# Nanobody variants against a Lactococcus VRR-NUC protein

Our target was a VRR-NUC domain-containing protein from an unclassified Lactococcus.

Target sequence: MIAAEKIFENKIKKYLEKNGCYFLKIMGGVPGVPNGTPDILACINGYFVGIEVKRPDGKGRVTQIQRYQLGRIEQAGGIAFIADDWEETKGTIDRIIQLSKAST

Starting nanobody, numbered sequentially along the chain: QVQLQESGGGLVQAGGSLRLSCAGSGRTYSISSMAWFRQAPGKEREFVSSIDLAIGSTVYRDSVKGRFTIARDNAANAVYLQMNSLKPEDTAVYYCAAKTFGSLHFYWGQGTQVTVSS

Backbone model:
């Protein structure tokens, strides 16, 4: 139970690795990392992708600052989403992989 | 930023059919689901149907189940609403809506009028 979010996050990371995506796990409380930065920042099919990971049992909550940071990514032309269900998360990653490749 | 444009509305006799289309443009890659809402004069806007663009799952308002079908065309960045067995109570302005992943933003079209004569 305590590790439910971490188990889910590791599943996402393995799927990103399987599909050749570059990503970083972002640790909170590190100098220079703004509050609310998404748990995973990834490059998928050339898109900058921010992934906020929540417990897949529906008990996780997205804070206002987390929504703000996701919004900033989206506004800059990236993709930002909350991962709280495996089927939807996998489907989202798969869809991004199938998009026309992001231009520079 | 995403722009939505509805089409396909019009006047039809009860029992008839119409197909509404909603085309998206702009940063459509960030849209996670699309939906149809409708608003009759003097009433609140109400949900009609939605479709998840990643997995294709659909939801329908009970009063339209079996009569309306939502479908997506991801290649065209569009969704359609096939409306069969239309009734006068289906008369409304129909709005296309789109939400981004995580429901961070909602976008609305300008609406298309559907009028079902008795």
């Amino acid at each position: 139970m305590i590790a439910a979010e971490k188990i889910f996050e590791n599943k996402i990371k393995k799927y990103l690795e399987k599909n050749g995506c570059y990503f970083l796990k972002i640790m909170g409380g590190v100098p220079g990392v703004p509050n609310g930065t998404p748990d995973i920042l990834a490059c998928i099919n050339g898109y900058f992708v921010g992934i906020e990971v929540k417990r897949p049992d529906g008990k996780g909550r997205v804070t206002q600052i987390q929504r703000y940071q996701l919004g900033r990514i989206e506004q800059a032309g990236g993709i930002a989403f909350i991962a709280d269900d495996w089927e939807e998360t996998k489907g989202t990653i798969d869809r991004i992989i199938q998009l026309s490749k992001a231009s520079t | 930023q995403v722009q939505l444009q509805e089409s396909g509305g019009g006047l039809v006799q009860a029992g008839g059919s119409l197909r509404l289309s909603c085309a998206g443009s702009g940063r459509t890659y960030s849209i996670s689901s699309m939906a149809w809402f409708r608003q009759a004069p003097g009433k609140e806007r109400e949900f009609v149907s939605s479709i998840d663009l990643a997995i294709g799952s659909t939801v329908y308002r009970d009063s339209v189940k079996g009569r309306f079908t939502i479908a997506r065309d991801n290649a065209a960045n569009a969704v359609y609403l096939q409306m069969n067995s239309l009734k006068p109570e289906d008369t409304a302005v129909y709005y296309c809506a789109a939400k981004t992943f995580g429901s961070l933003h909602f976008y609305w079209g300008q609406g298309t009028q559907v009028t079902v004569s008795s």

We inferred what each change did from how a structure prediction model rated the interface, so structures and outcomes alike were computed rather than measured.

## 1. T28S

We began in the binder's CDR1 with T28S, which was predicted to be neutral. The starting design had no reliable placement on the target, and the serine, one methyl group smaller, found no lasting contact. The start remained the running best.

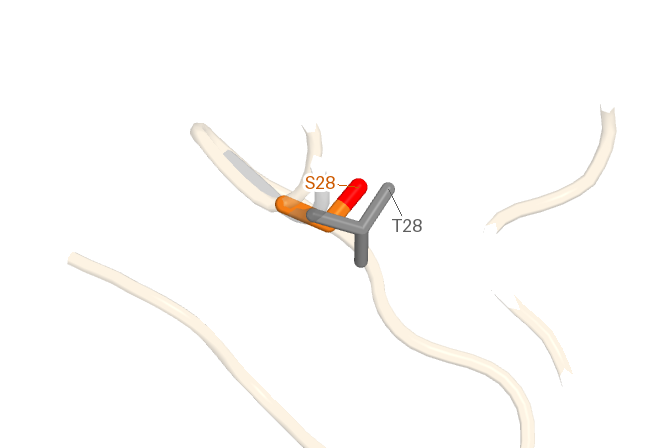
T28S, with no target residue near enough to draw; close-ups show old side chains in gray, new ones in orange and target residues in blue. Dashes in these pictures mark polar contacts in a single prediction; a bond that most other predictions lack is treated as absent in the text.

## 2. L104I

Over in CDR3, L104I was predicted to be tolerated, with no gain. The model could not place the binder with either isomer, so we had no contacts to compare, and leucine stayed.

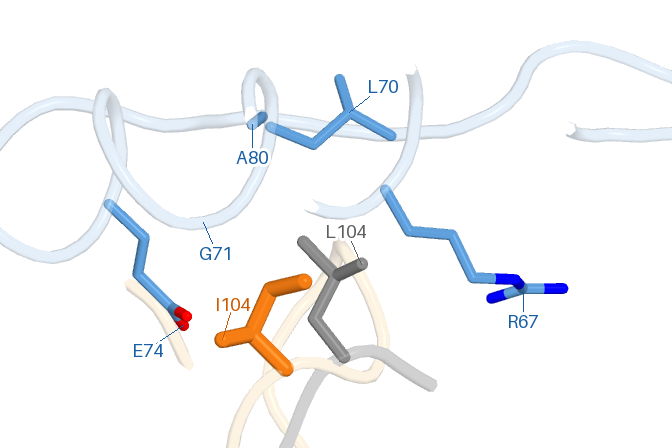
L104I with target residues R67, L70, G71, E74 and A80.

## 3. G102P/L104F

The CDR3 pair G102P/L104F was inferior by the score and was dropped. Proline restricts a backbone that glycine leaves flexible, and phenylalanine adds bulk, but with the binding position still uncertain we could blame neither.

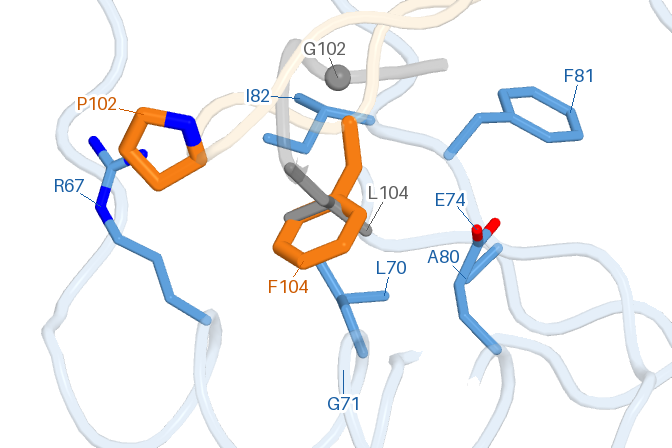
G102P/L104F with target residues including R67, L70, E74 and F81.

## 4. S30I

S30I, in CDR1, was predicted to be advantageous and became the running best. Now we had a pose to read, with the isoleucine resting against E74 on a target helix. Glutamate has a short hydrocarbon stem beneath its charge, which isoleucine probably covered better than a small, polar serine could.

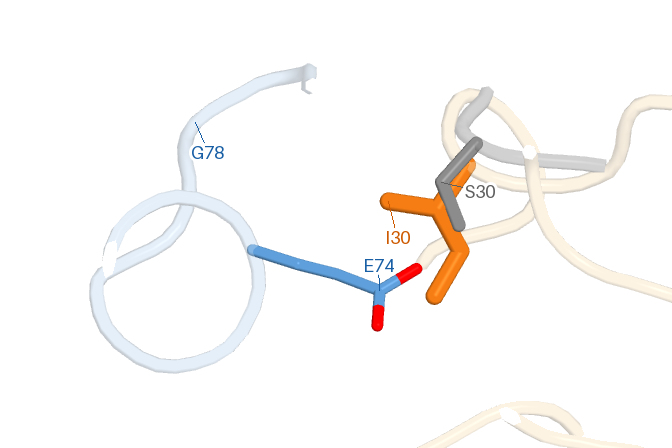
S30I with target residues E74 and G78.

## 5. I30D/A54S/F101W

I30D/A54S/F101W touched all three CDRs and was predicted to be severely damaging. The pose dissolved, and we can imagine several reasons. Aspartate brought a negative charge to where I30 had met the target's E74. Serine added polarity where A54 had lain against the target's G91 and T92. Tryptophan may have overfilled F101's place on the target's I79, F81 and T92. We could not separate these effects, and none of the changes was kept.

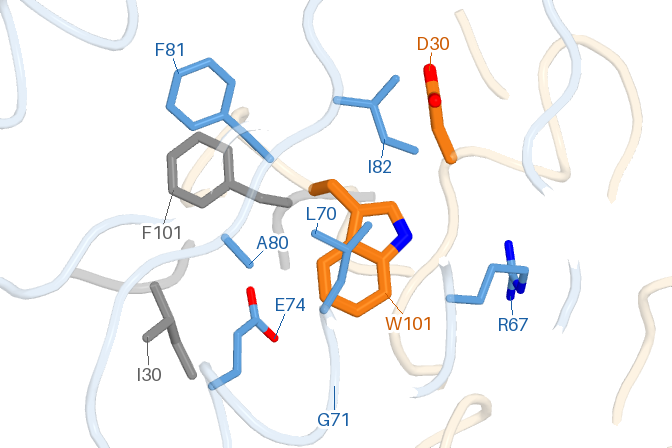
I30D and F101W with target residues including E74, A80, F81 and I82.

## 6. R27A/I31Q

With R27A/I31Q in CDR1, predicted affinity decreased sharply. In the running best, which stood, R27 hydrogen-bonded to the backbone of target E74, and the backbone of I31 to target R95. The variant had no trustworthy pose. Alanine cannot replace arginine's long hydrogen-bonding side chain, although glutamine may also have unsettled the loop.

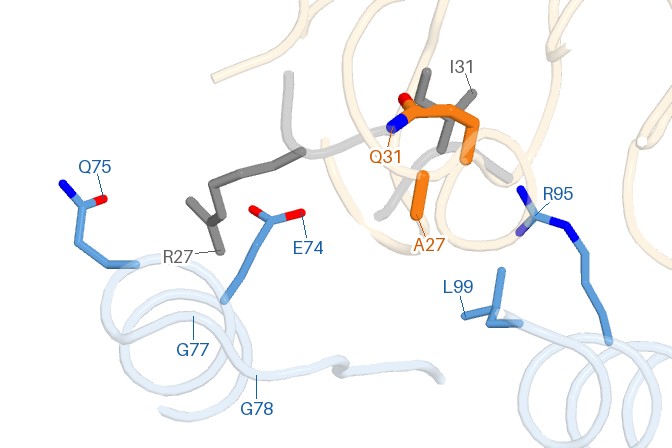
R27A/I31Q laid onto the earlier design's pose, with target residues including E74, G77, G78 and R95.

## 7. G102S

Back in CDR3, G102S was predicted to be beneficial, giving us a new running best. Glycine had made a backbone hydrogen bond to the target's R67. Serine instead hydrogen-bonded to target E74 and paired backbone to backbone with A80 on a target strand. A small hydroxyl suits a carboxylate, and serine may also have steadied the loop. Around it, the binder's A54 and F101 reached target R95, while L104 shifted from target E74 to R67.

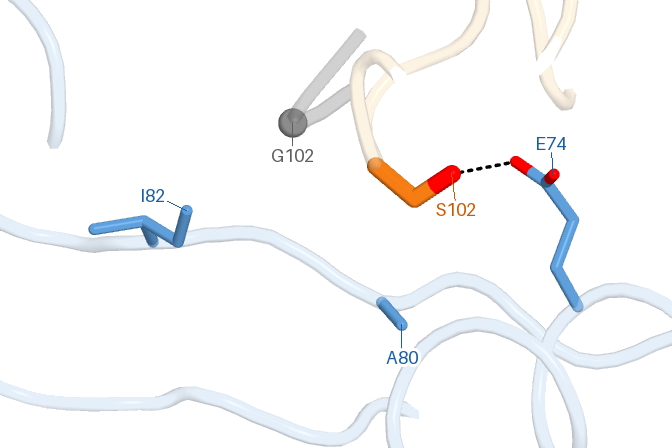
G102S with target residues E74, A80 and I82.

## 8. F101I

Next door, F101I was expected to reduce affinity, and we set it aside. The phenylalanine had covered the target's I79, F81, T92 and R95, whereas isoleucine left the pose uncertain. Both are hydrophobic, so shape was the likelier issue: isoleucine branches right beside the backbone and may have fitted poorly there.

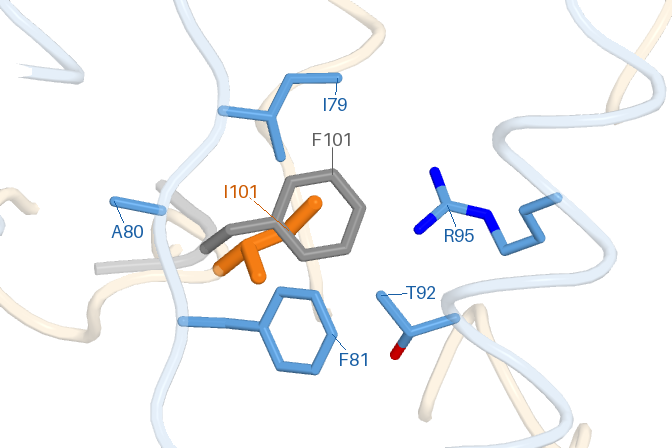
F101I with target residues I79, A80, F81, T92 and R95.

## 9. I55G

In CDR2, I55G was predicted to be neutral. Removing the side chain ended its packing against target E88. Meanwhile the binder's L104 picked up target L70, and F101 let go of R95. The contact at 55 therefore looked dispensable, but with nothing gained, isoleucine stayed.

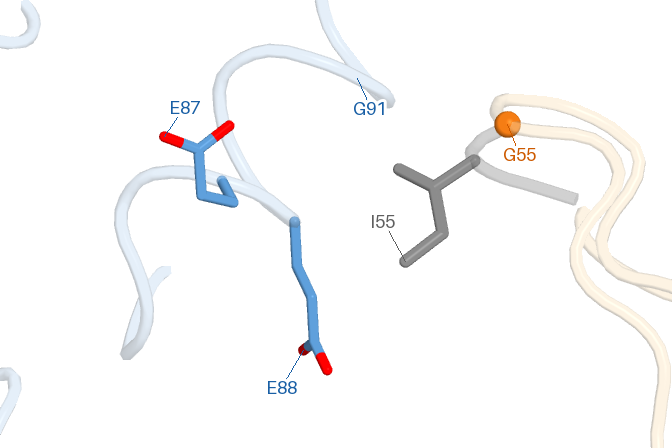
I55G with target residues E87, E88 and G91.

## 10. S32R/F101L

S32R/F101L, spanning CDR1 and CDR3, was expected to enhance affinity and took over as the running best. Where serine had made no consistent contact, arginine formed a salt bridge with E88 on a target helix and a hydrogen bond to the backbone of target I82. Leucine held on to the target's F81 and T92, gave up I79 and R95, and paired its backbone with I82.

The binder's R27 also gained hydrogen bonds to the backbone of the target's G77 and G78, though Y29 lost its bond to G77 and T100 its bond to E74. Charge pairing and a better-seated CDR3 were both plausible causes, and this variant could not divide the credit.

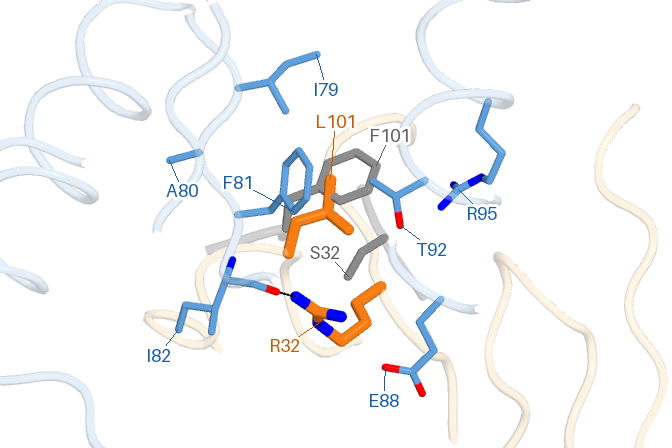
S32R/F101L with target residues including F81, I82, E88 and T92.

## 11. L101F/L104T

Predicted affinity decreased with the CDR3 pair L101F/L104T, so both leucines stayed. Phenylalanine regained target I79 but lost the backbone pairing with I82. Threonine touched only target G71, where L104 had lain across R67 and L70, perhaps because it was too short and polar for that helix face. The binder's R27 and R32 also lost hydrogen bonds to the target backbone.

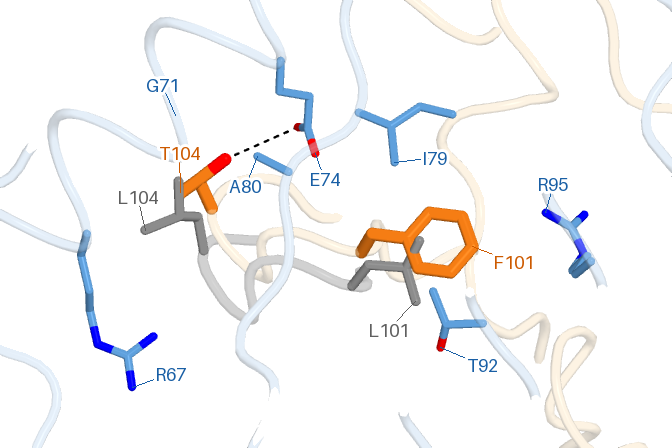
L101F/L104T with target residues including R67, G71, I79 and T92.

## 12. D52N/S103G/F106Y

D52N/S103G/F106Y was superior by the score, and all three changes entered the running best. Look at CDR2, where D52 had pressed against the target's E88, acid against acid. Asparagine kept the packing, shed the charge and added a hydrogen bond. In CDR3, S103 had only grazed the target, and neither G103 nor either residue at 106 held a contact. Relief of repulsion seemed the likeliest explanation, though D52N was not tested alone. The gain came despite R32 losing its bond to target I82.

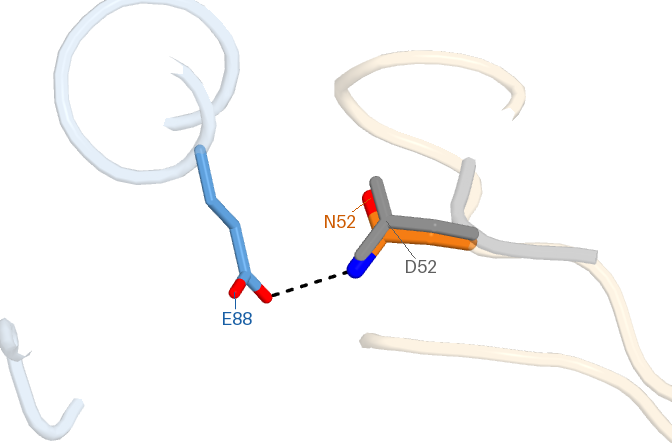
D52N with target residue E88.

## 13. L101V/L104P

L101V/L104P, in CDR3, was predicted to be strongly deleterious and was discarded. L101 had rested on the target's F81 and T92, and L104 on R67 and L70; without them, the model could no longer place the binder reliably. Valine branches early, as isoleucine does, and proline constrains the backbone, so either might have distorted the loop.

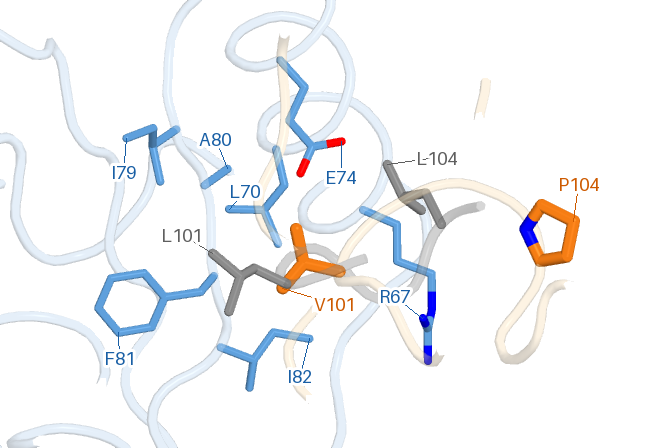
L101V/L104P with target residues including R67, L70, F81 and I82.

## 14. R27K/T28G/Y29L

Three neighboring CDR1 changes, R27K/T28G/Y29L, were expected to reduce affinity greatly, and we kept none. R27 had hydrogen-bonded to the backbone of the target's E74, G77 and G78, but lysine merely brushed the target's S103. Y29 had packed against the target's Y47, I79 and L99, but leucine hardly reached L99. Position 28 was marginal before and after, and the binder's I30 moved from target E74 to R95 and I96. The loop seemed to have slipped, suggesting that charge and hydrophobicity alone could not hold it.

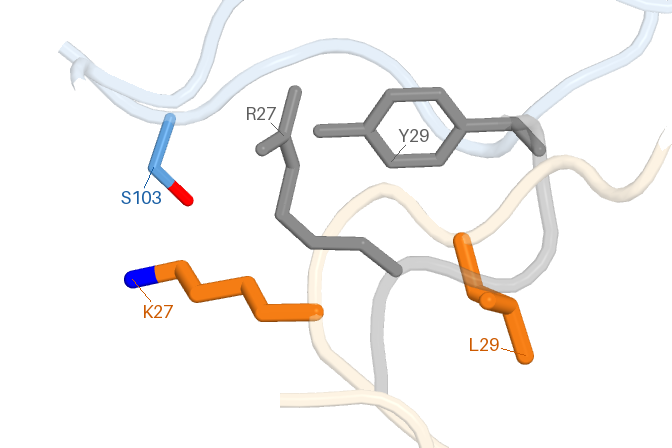
R27K and Y29L, with the old binder laid onto the new pose and target residue S103 drawn.

## 15. R32K/L53Y

R32K/L53Y was predicted to be tolerated, leaving the running best in place. In CDR1, lysine preserved the salt bridge to target E88, so either positive side chain appeared to serve. In CDR2, tyrosine packed against target R95, which leucine had only skimmed. Any benefit may have been offset as the binder's R72 came near that same positive residue and N52 stopped packing on target E88.

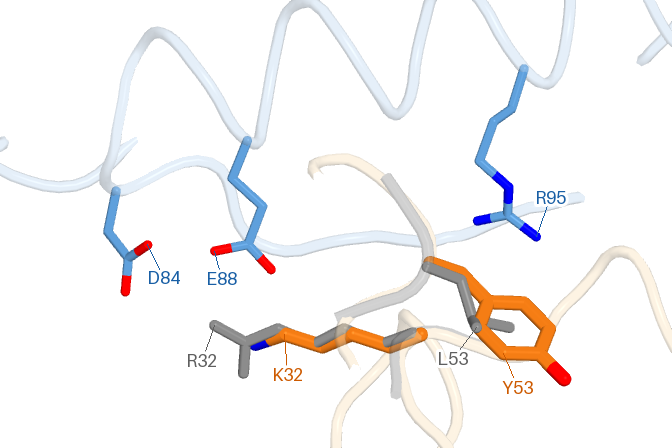
R32K/L53Y with target residues D84, E88 and R95.

## 16. Y29R

Y29R, a single CDR1 change, was far inferior by the score. The tyrosine had covered the target's Y47, I79 and L99, and with arginine no dependable pose remained. That largely nonpolar patch presumably favored an aromatic ring over a flexible, charged chain. We kept tyrosine.

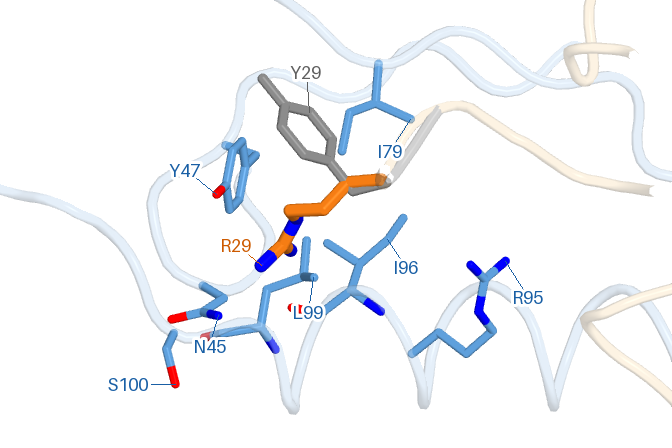
Y29R laid onto the earlier design's pose, with target residues including Y47, I79, R95 and L99.

## 17. R32S/L101F/H105Y

For R32S/L101F/H105Y, predicted affinity decreased steeply, and the running best held. Serine gave up the salt bridge to target E88 and scarcely touched R95. Phenylalanine added target I79, but its binder neighbor S102 stopped packing on target A80. Position 105 went from a glancing contact with target E74 to nothing steady. The missing salt bridge was a natural suspect, though it was not isolated.

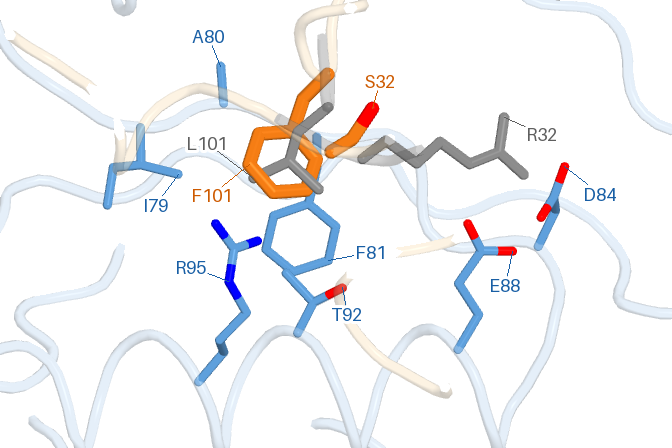
R32S and L101F with target residues including I79, F81, E88 and T92.

## 18. L101F

On its own, L101F was predicted to be damaging, so leucine stayed. The ring again added target I79 to F81 and T92, and the binder's T100 gained contacts with target E74. However, S102 lost both its packing and its backbone pairing with target A80, bonding to R67 instead. The larger side chain may have nudged CDR3 off the target strand. This loss was milder than the previous variant's, suggesting that R32S, H105Y or both had added harm there.

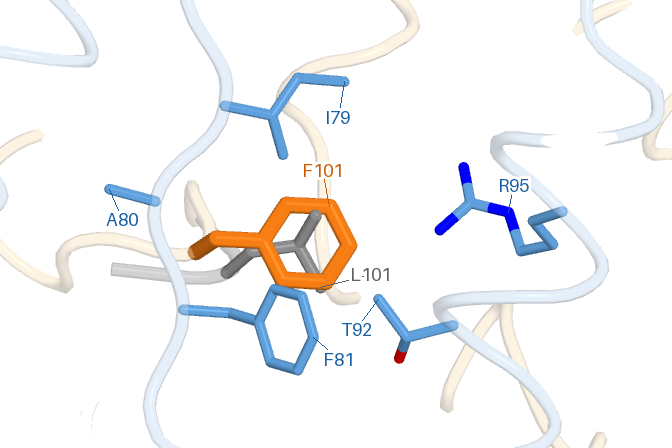
L101F with target residues I79, A80, F81, T92 and R95.

## 19. Y29Q

Y29Q, in CDR1, was predicted to be highly deleterious and was not adopted. The packing on the target's Y47, I79 and L99 again gave way to an uncertain pose. Glutamine is uncharged, so arginine's charge was unlikely to be the whole story; the missing ring fitted both results.

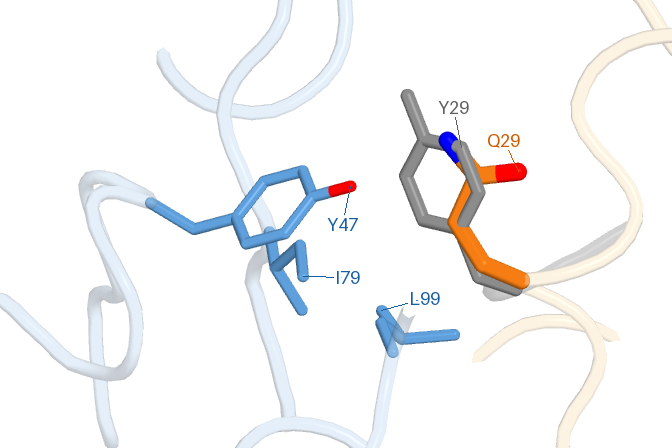
Y29Q laid onto the earlier design's pose, with target residues Y47, I79 and L99.

## What the predictions favored

The overall best was variant 12, carrying S30I/S32R/D52N/F101L/G102S/S103G/F106Y. It was far superior to the start by the score and had a confidently predicted interface.

Its sequence: QVQLQESGGGLVQAGGSLRLSCAGSGRTYIIRSMAWFRQAPGKEREFVSSINLAIGSTVYRDSVKGRFTIARDNAANAVYLQMNSLKPEDTAVYYCAAKTLSGLHYYWGQGTQVTVSS

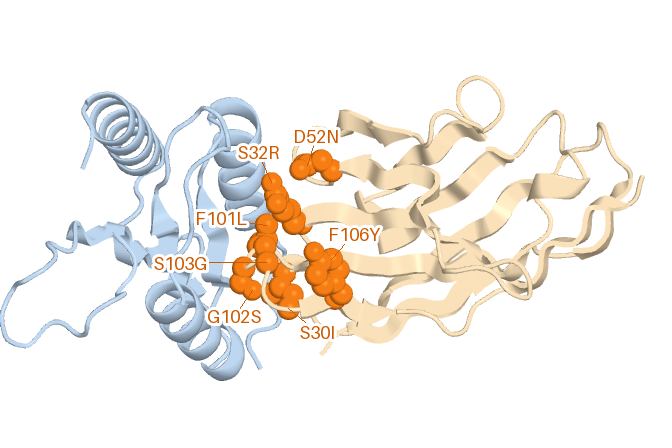
The final complex, with the target pale blue, the binder pale orange and side chains that differ from the start as orange spheres.

So what did this target want? In the binder's CDR1, the predictions favored an aromatic Y29 on the target's Y47, I79 and L99, and a hydrophobic I30 against E74. They also appeared to favor R27 reaching the target backbone at E74, G77 and G78, though it was only ever changed alongside other residues. Facing the target's E88, the preferred arrangement was arginine or lysine at binder position 32 and a neutral hydrogen-bonding residue at 52.

In CDR3, the predictions favored leucine at 101 on the target's F81 and T92, and serine at 102 bonding to E74 and A80. L104 lay on the target's R67 and L70, and no replacement improved on it. The binder's side chain at 55 seemed to matter little.

The predictions argued against replacing the ring at 29 with a flexible polar chain, and against a bulky or early-branching residue at 101. More tentatively, since these came in combinations, they disfavored proline in CDR3 and acidic residues facing the target's E74 or E88.